Biochemist: How does a binder grip a surface where acidic side chains, which are costly to pull out of water, lie among aromatic and aliphatic ones? That is the problem at this site on a HIRAN domain-containing protein from Prevotellaceae.

The target sequence is: MKRKKLFFKECHLAGRQYHDANEVWEELKVGTLLELQRDQENPYDKNAVAVVYSKVVDNNEKEEYLLGYLPRTSNTEIAQLLEMGWASIFECRISKINEDAHYENQIRLTIRIKQNQQAQNCVES

The starting nanobody is: QLQLVESGGGLVQAGGSMRLSCAASRNVDLKYMGWHRQAPGKQRELVAKIHDDEIDYADSVKGRFTISRDNTKNTVYLQMNSLKVEDTAVYYCAARPKGKAQPYWGQGTQVTVSS

Backbone model:
Amino acid sequence: MKRKKLFFKECHLAGRQYHDANEVWEELKVGTLLELQRDQENPYDKNAVAVVYSKVVDNNEKEEYLLGYLPRTSNTEIAQLLEMGWASIFECRISKINEDAHYENQIRLTIRIKQNQQAQNCVES
Amino acid sequence: QLQLVESGGGLVQAGGSMRLSCAASRNVDLKYMGWHRQAPGKQRELVAKIHDDEIDYADSVKGRFTISRDNTKNTVYLQMNSLKVEDTAVYYCAARPKGKAQPYWGQGTQVTVSS
């Protein structure tokens, strides 16, 4: 099988204790898929990237739960790519959960990038 | 779509009081309502918030400012007492409905404290 995903970044989830993670804690597992959303209106960090757990509820409505943010030290290039509309290249998953750790170390994230269709077509042709 | 309308700003003398209001355009379950401010040449900062009924204040305003909500939880207030010149800023309301990961922001209201 051809590899369609490449490791990009690993980091902790910042601010896990301040937002919605407790409301969905029992649903969060290693491997859980998360969304990365640019927080353009964030007054504290122009490069803020929100880490969001989404699920579909009644009538195909989407509920979003803010789990926290990417750390400032890891967010700049991702924020820029999200701003330019490249959100679909990222796959963000929970790679570690440790309930016994300090809040800033309880959730770790692995972000991979997906091969785009144009690059895949060039390799195969 | 949620709209936030701030009101109550204006000019006030140092030592005076002022009350800001922020009303949400729809009656929805709001997990977060809060006030932020931005002084000229500075970054926006949190002033006060209510998040899941927990209230939090910036250190610079503790004891002088009080945040509250009305009984419908659609309107948040900021009572500002013992105002100082350094409280001069544009004050912004922020609110986050249940099911939304990011807040909506108001357009801001100017508060000017003269000596």

Structural biologist: Charge and shape have to be considered together. All the structures and effects we discuss are predictions from models, untested by experiment. Numbering is sequential along each chain and follows no antibody scheme. Each mutant is built on and compared with the best design so far, the template.

Biochemist: What do K100->L and A101->V do in the binder's CDR3?

Structural biologist: They are expected to reduce affinity. In the template, K100 only grazes target E64, while A101 rests against target V52, E64 and L66 and hydrogen-bonds to E64 through its backbone. Branched valine may crowd that spot, but the mutant cannot be placed reliably.

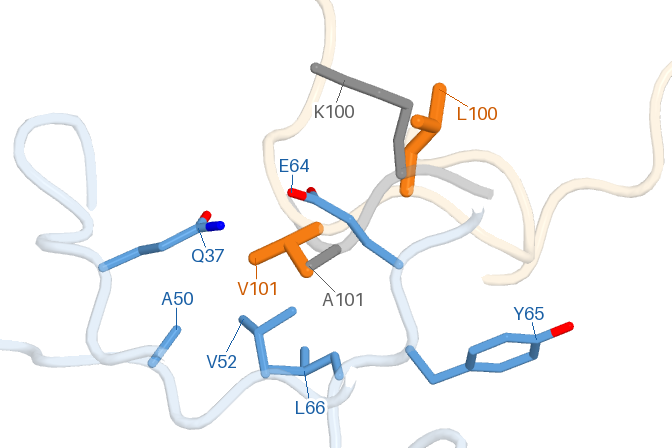
A101->V and K100->L near target V52, E64 and L66, with old side chains gray, new ones orange and target residues blue. The close-ups each come from a single predicted structure, whose polar contacts are dashed; the text goes by what most predictions agree on, which may be fewer bonds.

Biochemist: And R96->H with G99->A, in the same loop?

Structural biologist: That pair is computed to be unfavorable. Binder R96 forms a salt bridge with target D20, and G99 shares a backbone hydrogen bond with target E64. The new contacts are uncertain, though histidine, shorter and mostly neutral, probably replaces arginine poorly.

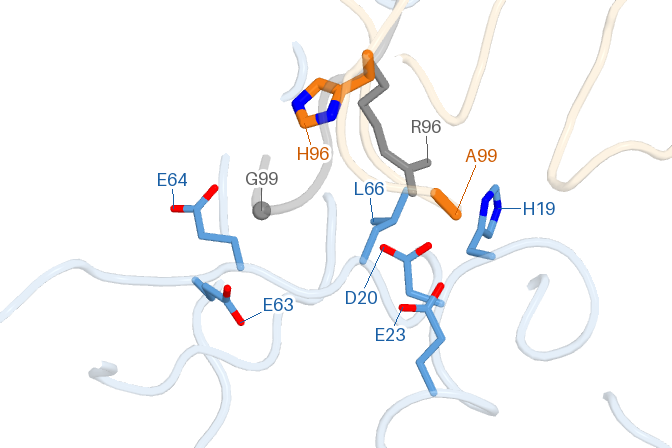
R96->H and G99->A, overlaid on the template's pose, near target D20, E64 and L66.

Biochemist: Suppose D52->N in CDR2 comes with R96->K and K100->G.

Structural biologist: The modelled interface deteriorates. Asparagine removes a negative charge close to target E23, which ought to help, but the other swaps alter the residues that meet target D20 and E64. With no dependable binding geometry, the cause stays open.

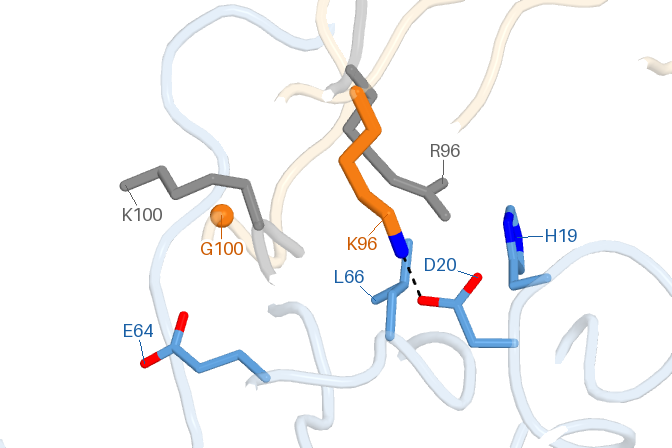
R96->K and K100->G beside target H19, D20, E64 and L66.

Biochemist: What about D52->G, with Q102->E and P103->Y in CDR3?

Structural biologist: These are expected to enhance affinity greatly, and this mutant becomes the template. Where P103 has no lasting contact, Y103 lies against target H19 and L66 and hydrogen-bonds to H19. G52 removes the like charge near target E23. Binder K31 also gains packing against target D20, and binder R96 against L66.

There are costs: E102 gives up glutamine's hydrogen bonds to target Q37 and the R38 backbone, and its contact with D39. Binder L46 loses a backbone hydrogen bond to target Y44, and A101 its packing against E64. Aromatic burial and reduced repulsion plausibly outweigh these losses, but no swap can take sole credit.

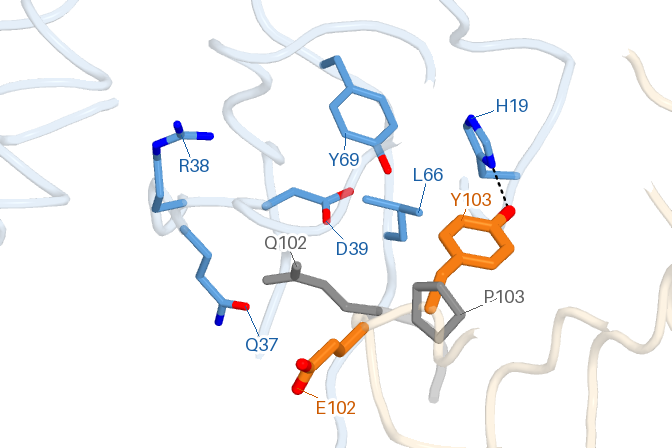
Q102->E and P103->Y among target H19, Q37, R38, D39 and L66.

Biochemist: How do R96->K and G99->P fare from there?

Structural biologist: They are computed to be strongly unfavorable. K96 keeps the salt bridge to target D20 but loses L66, while P99 keeps the backbone bond to target E64 and touches E63. Binder H51 gains a hydrogen bond to target E23, but binder K31 and H36 lose packing against D20 and Y44, respectively. A looser overall fit may be responsible.

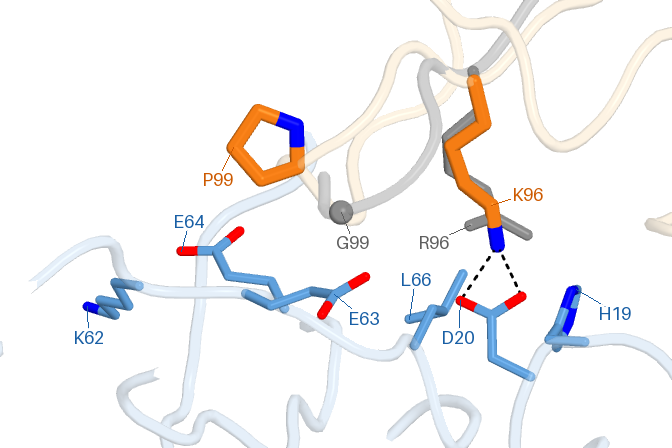
G99->P and R96->K with target D20, E63, E64 and L66.

Biochemist: What follows from M33->Q in CDR1 plus Y103->F?

Structural biologist: The modelled interface improves, so both swaps pass into the template. F103 still sits against target H19 and L66 without tyrosine's hydrogen bond, suggesting that the ring matters more than the hydroxyl. Binder position 33 has no persistent target contact before or after, and the contacts do not explain the gain.

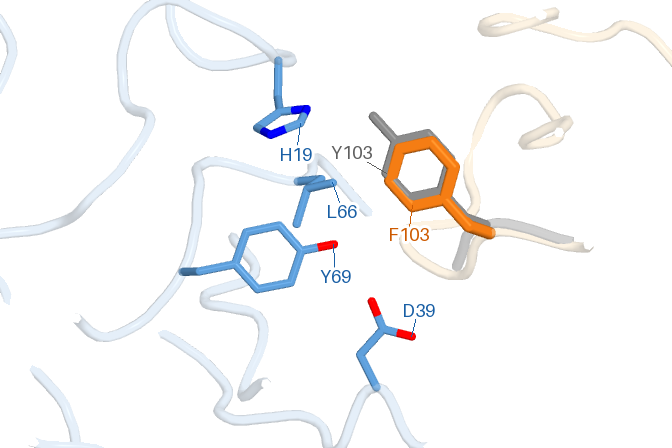
Y103->F beside target H19, D39, L66 and Y69.

Biochemist: Take A101->E together with F103->Y.

Structural biologist: That is expected to reduce affinity sharply, and no reliable complex emerges. In this template A101 nestles against target V52, E64 and L66. Tyrosine at 103 is accommodated in the previous template, so suspicion falls on glutamate, which would bring bulk and negative charge to a partly hydrophobic spot beside E64.

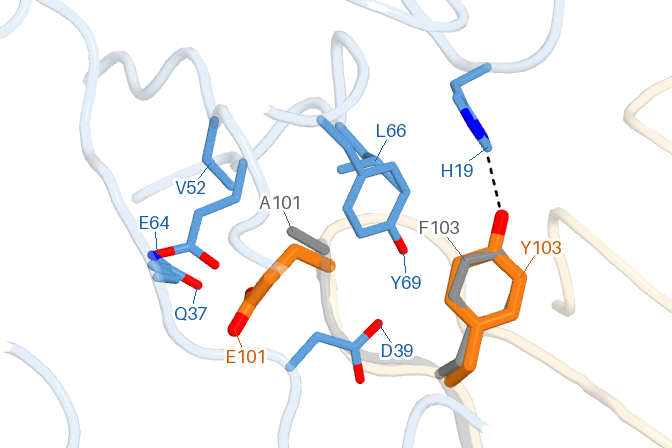
A101->E and F103->Y near target H19, V52, E64 and L66.

Biochemist: How about K31->R in CDR1, D56->F in CDR2 and E102->G?

Structural biologist: The combination is computed to be unfavorable. R31 retains lysine's salt bridges to target D20 and E23, trading packing against D20 for Y65. Binder positions 56 and 102 have no stable target partner either way. The contacts offer no clear cause, although glycine might loosen CDR3.

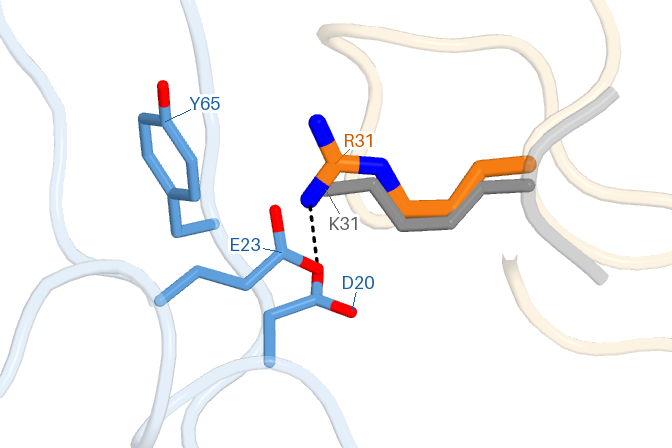
K31->R with target D20, E23 and Y65.

Biochemist: And A101->K paired with F103->I?

Structural biologist: The modelled interface deteriorates severely, leaving the nanobody's placement uncertain. Lysine could complement target E64, yet valine, glutamate and lysine at 101 all appear in losing mutants, which suggests limited room. Each comes with another swap, however, and here the ring against target H19 and L66 also goes.

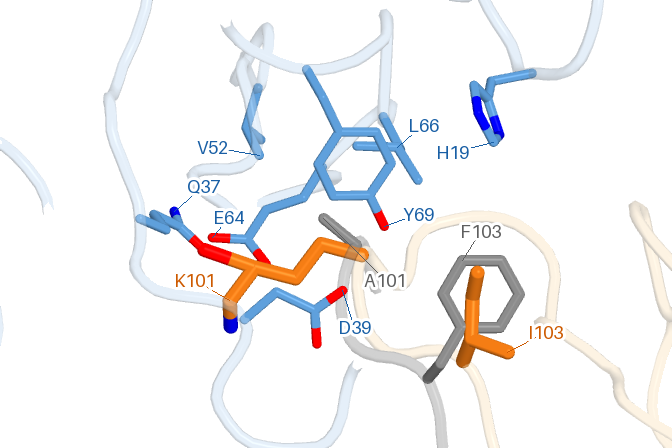
A101->K and F103->I among target H19, V52, E64 and L66.

Biochemist: What happens with R96->N, G99->R and F103->N?

Structural biologist: Together they are expected to reduce affinity greatly. There is no trustworthy pose to inspect, but asparagines offer neither the charge that pairs with target D20 nor the ring that covers H19 and L66. An arginine at binder position 99 apparently cannot compensate.

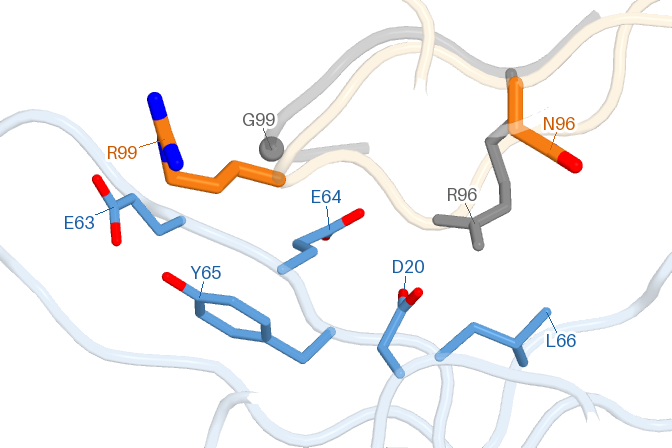
G99->R and R96->N near target D20, E63, E64 and L66.

Biochemist: Consider K100->G with F103->K.

Structural biologist: This mutant is computed to be highly unfavorable. G100 brushes target E64 just as lysine does, whereas K103 loses the packing against target H19 and L66 and finds no regular partner. That uncovered patch is the likelier cause.

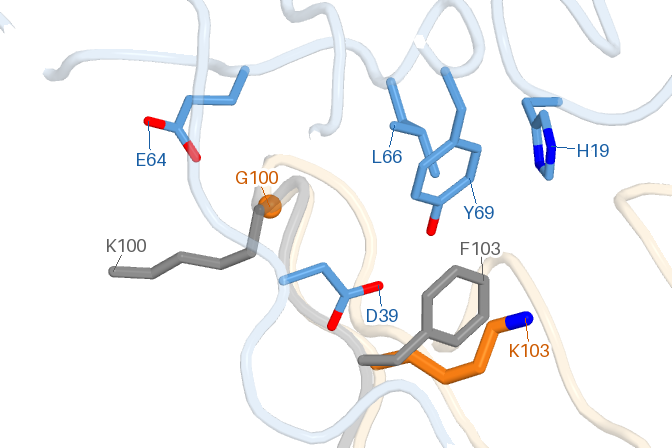
F103->K and K100->G beside target H19, E64 and L66.

Biochemist: Where do R96->S and G99->D lead?

Structural biologist: They are expected to reduce affinity substantially, and how the mutant docks is unclear. Serine cannot reproduce arginine's salt bridge to target D20 and is probably too short to reach L66. Aspartate would put a negative charge near target E63 and E64, where the template's glycine makes its backbone hydrogen bond, so repulsion may add to the loss.

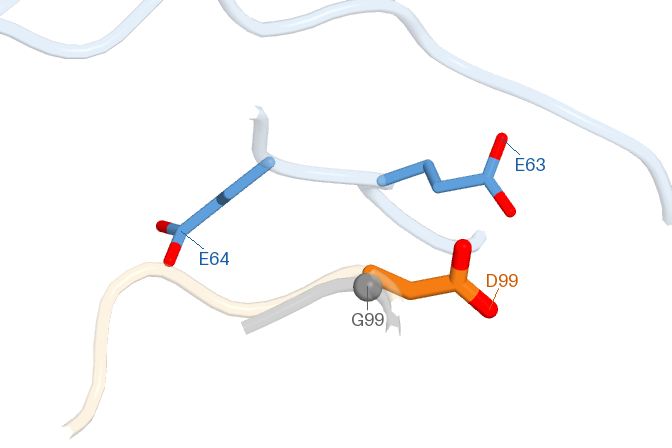
G99->D, overlaid on the template's pose, beside target E63 and E64.

Biochemist: What of H51->S in CDR2, alongside F103->N?

Structural biologist: The modelled interface deteriorates markedly. The template's H51 leans on target H19 and hydrogen-bonds to D20, and the shorter serine does neither. N103 hydrogen-bonds to target Y69 but abandons H19 and L66. Both swaps take packing away from H19, so both may contribute.

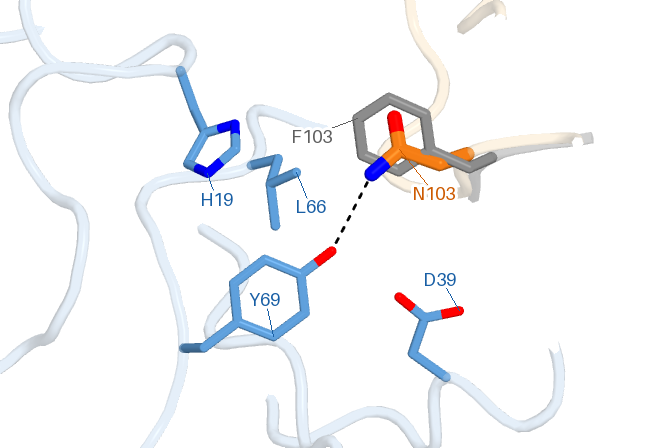
F103->N among target H19, D39, L66 and Y69.

Biochemist: Suppose the swaps are R96->Y and F103->W.

Structural biologist: The result is computed to be strongly unfavorable. Like phenylalanine, W103 lies against target H19 and L66. Y96 touches target D20 and L66 and hydrogen-bonds to D20 and the L66 backbone, but the salt bridge is gone. Binder H36 also loses its packing against target Y44. Neutral hydrogen bonds may be a poor exchange for the charge pair, or the two bulky rings may shift the fit.

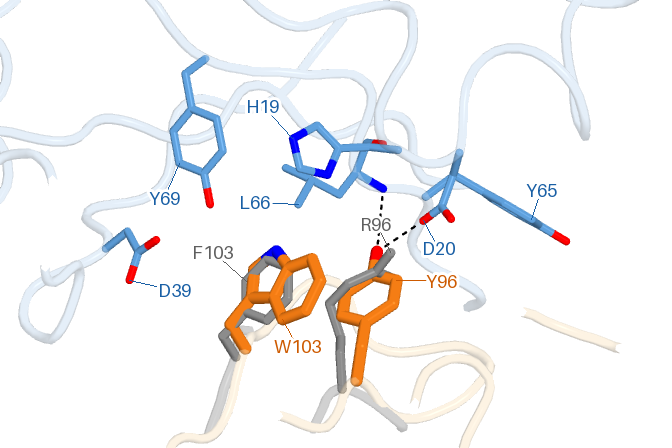
F103->W and R96->Y with target H19, D20 and L66.

Biochemist: How does K100->S with F103->R compare?

Structural biologist: It is expected to reduce affinity. S100 keeps only the same glancing contact with target E64. R103 forms a salt bridge with target D39 in place of the packing against H19 and L66. That new pair may explain why the setback is smaller than in the mutant with lysine at 103, but it does not seem to repay the loss of the ring.

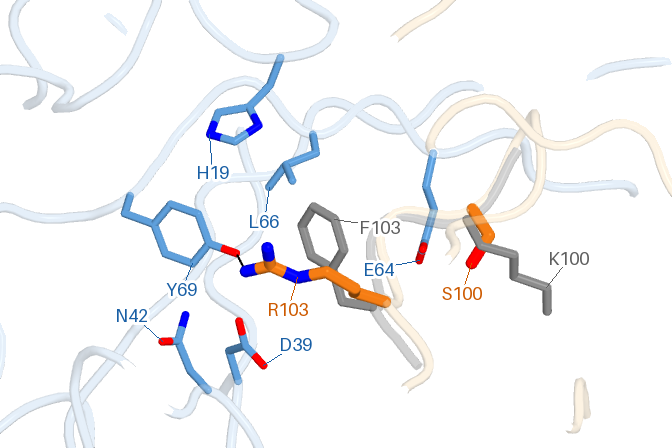
F103->R and K100->S near target H19, D39, E64 and L66.

Biochemist: And K31->H with F103->I?

Structural biologist: The modelled interface deteriorates sharply. H31 touches target E23 and hydrogen-bonds to it, but lacks lysine's salt bridges to D20 and E23 and its packing against D20. I103 only skims target L66 and Y69, so hydrophobicity alone seems insufficient to fill phenylalanine's place. Either loss could be responsible.

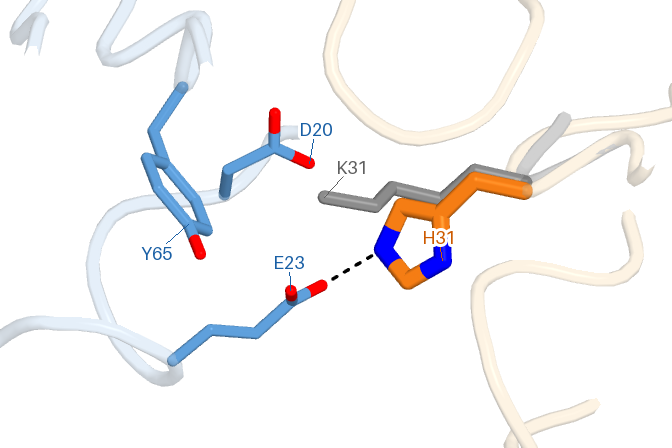
K31->H beside target D20, E23 and Y65.

Biochemist: What comes of R96->I, G99->A and F103->M?

Structural biologist: They are computed to be highly unfavorable, with a binding arrangement too uncertain to read contacts from. Isoleucine has no charge to offer target D20, alanine may restrict the backbone that bonds to target E64, and methionine lacks a flat face for target H19 and L66. Their separate effects cannot be told apart.

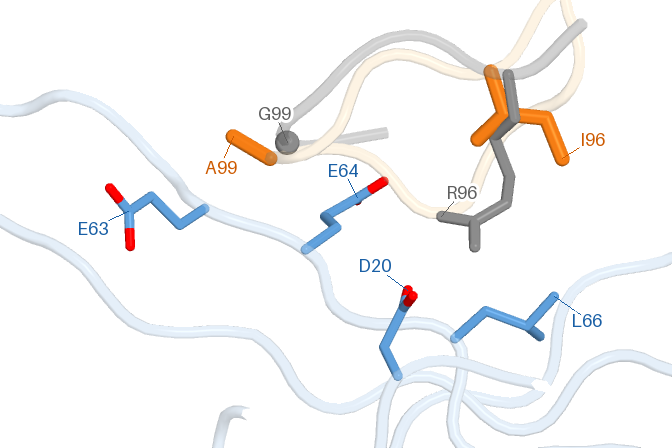
G99->A and R96->I near target D20, E63, E64 and L66.

Biochemist: Which design comes out best overall?

Structural biologist: The template carrying M33->Q, D52->G, Q102->E and P103->F. Together these swaps are expected to enhance affinity greatly over the starting nanobody, and the interface is predicted with confidence.

Its sequence is: QLQLVESGGGLVQAGGSMRLSCAASRNVDLKYQGWHRQAPGKQRELVAKIHGDEIDYADSVKGRFTISRDNTKNTVYLQMNSLKVEDTAVYYCAARPKGKAEFYWGQGTQVTVSS

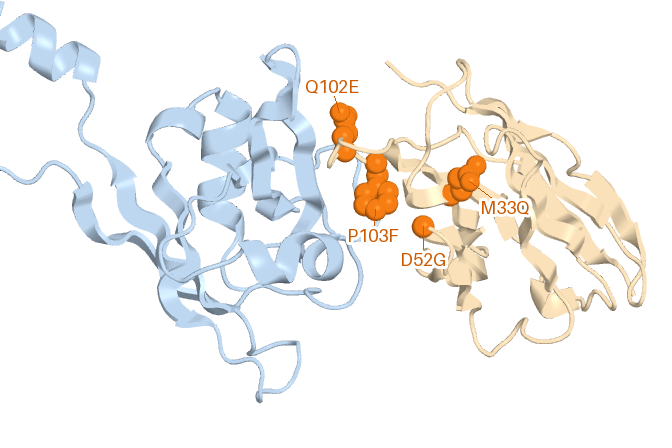
The whole final complex, with the target pale blue, the binder pale orange and the side chains that differ from the start as orange spheres.

Biochemist: So what does this target want from a binder?

Structural biologist: The predictions favor positive charge at its acidic patch, with an aromatic ring close by. Binder K31 pairs with target D20 and E23, and binder R96 pairs with D20 while lying against L66. Binder H51 adds contacts with target H19 and D20. At binder position 103, phenylalanine or tyrosine covers target H19 and L66, with phenylalanine in the best design.

Small residues appear to suit the strand around target E64: binder G99 for the backbone hydrogen bond, and binder A101 for the close fit against target V52 and L66. From the nanobody's framework, H36, R44 and W105 cover the target loop at P43 and Y44.

The predictions argue against replacing binder K31, H51 or R96, enlarging binder positions 99 or 101, or putting a non-aromatic side chain at 103. An acid at binder position 52, near target E23, also looks best avoided. Since every mutant combines swaps, these preferences are inferences from the overall pattern.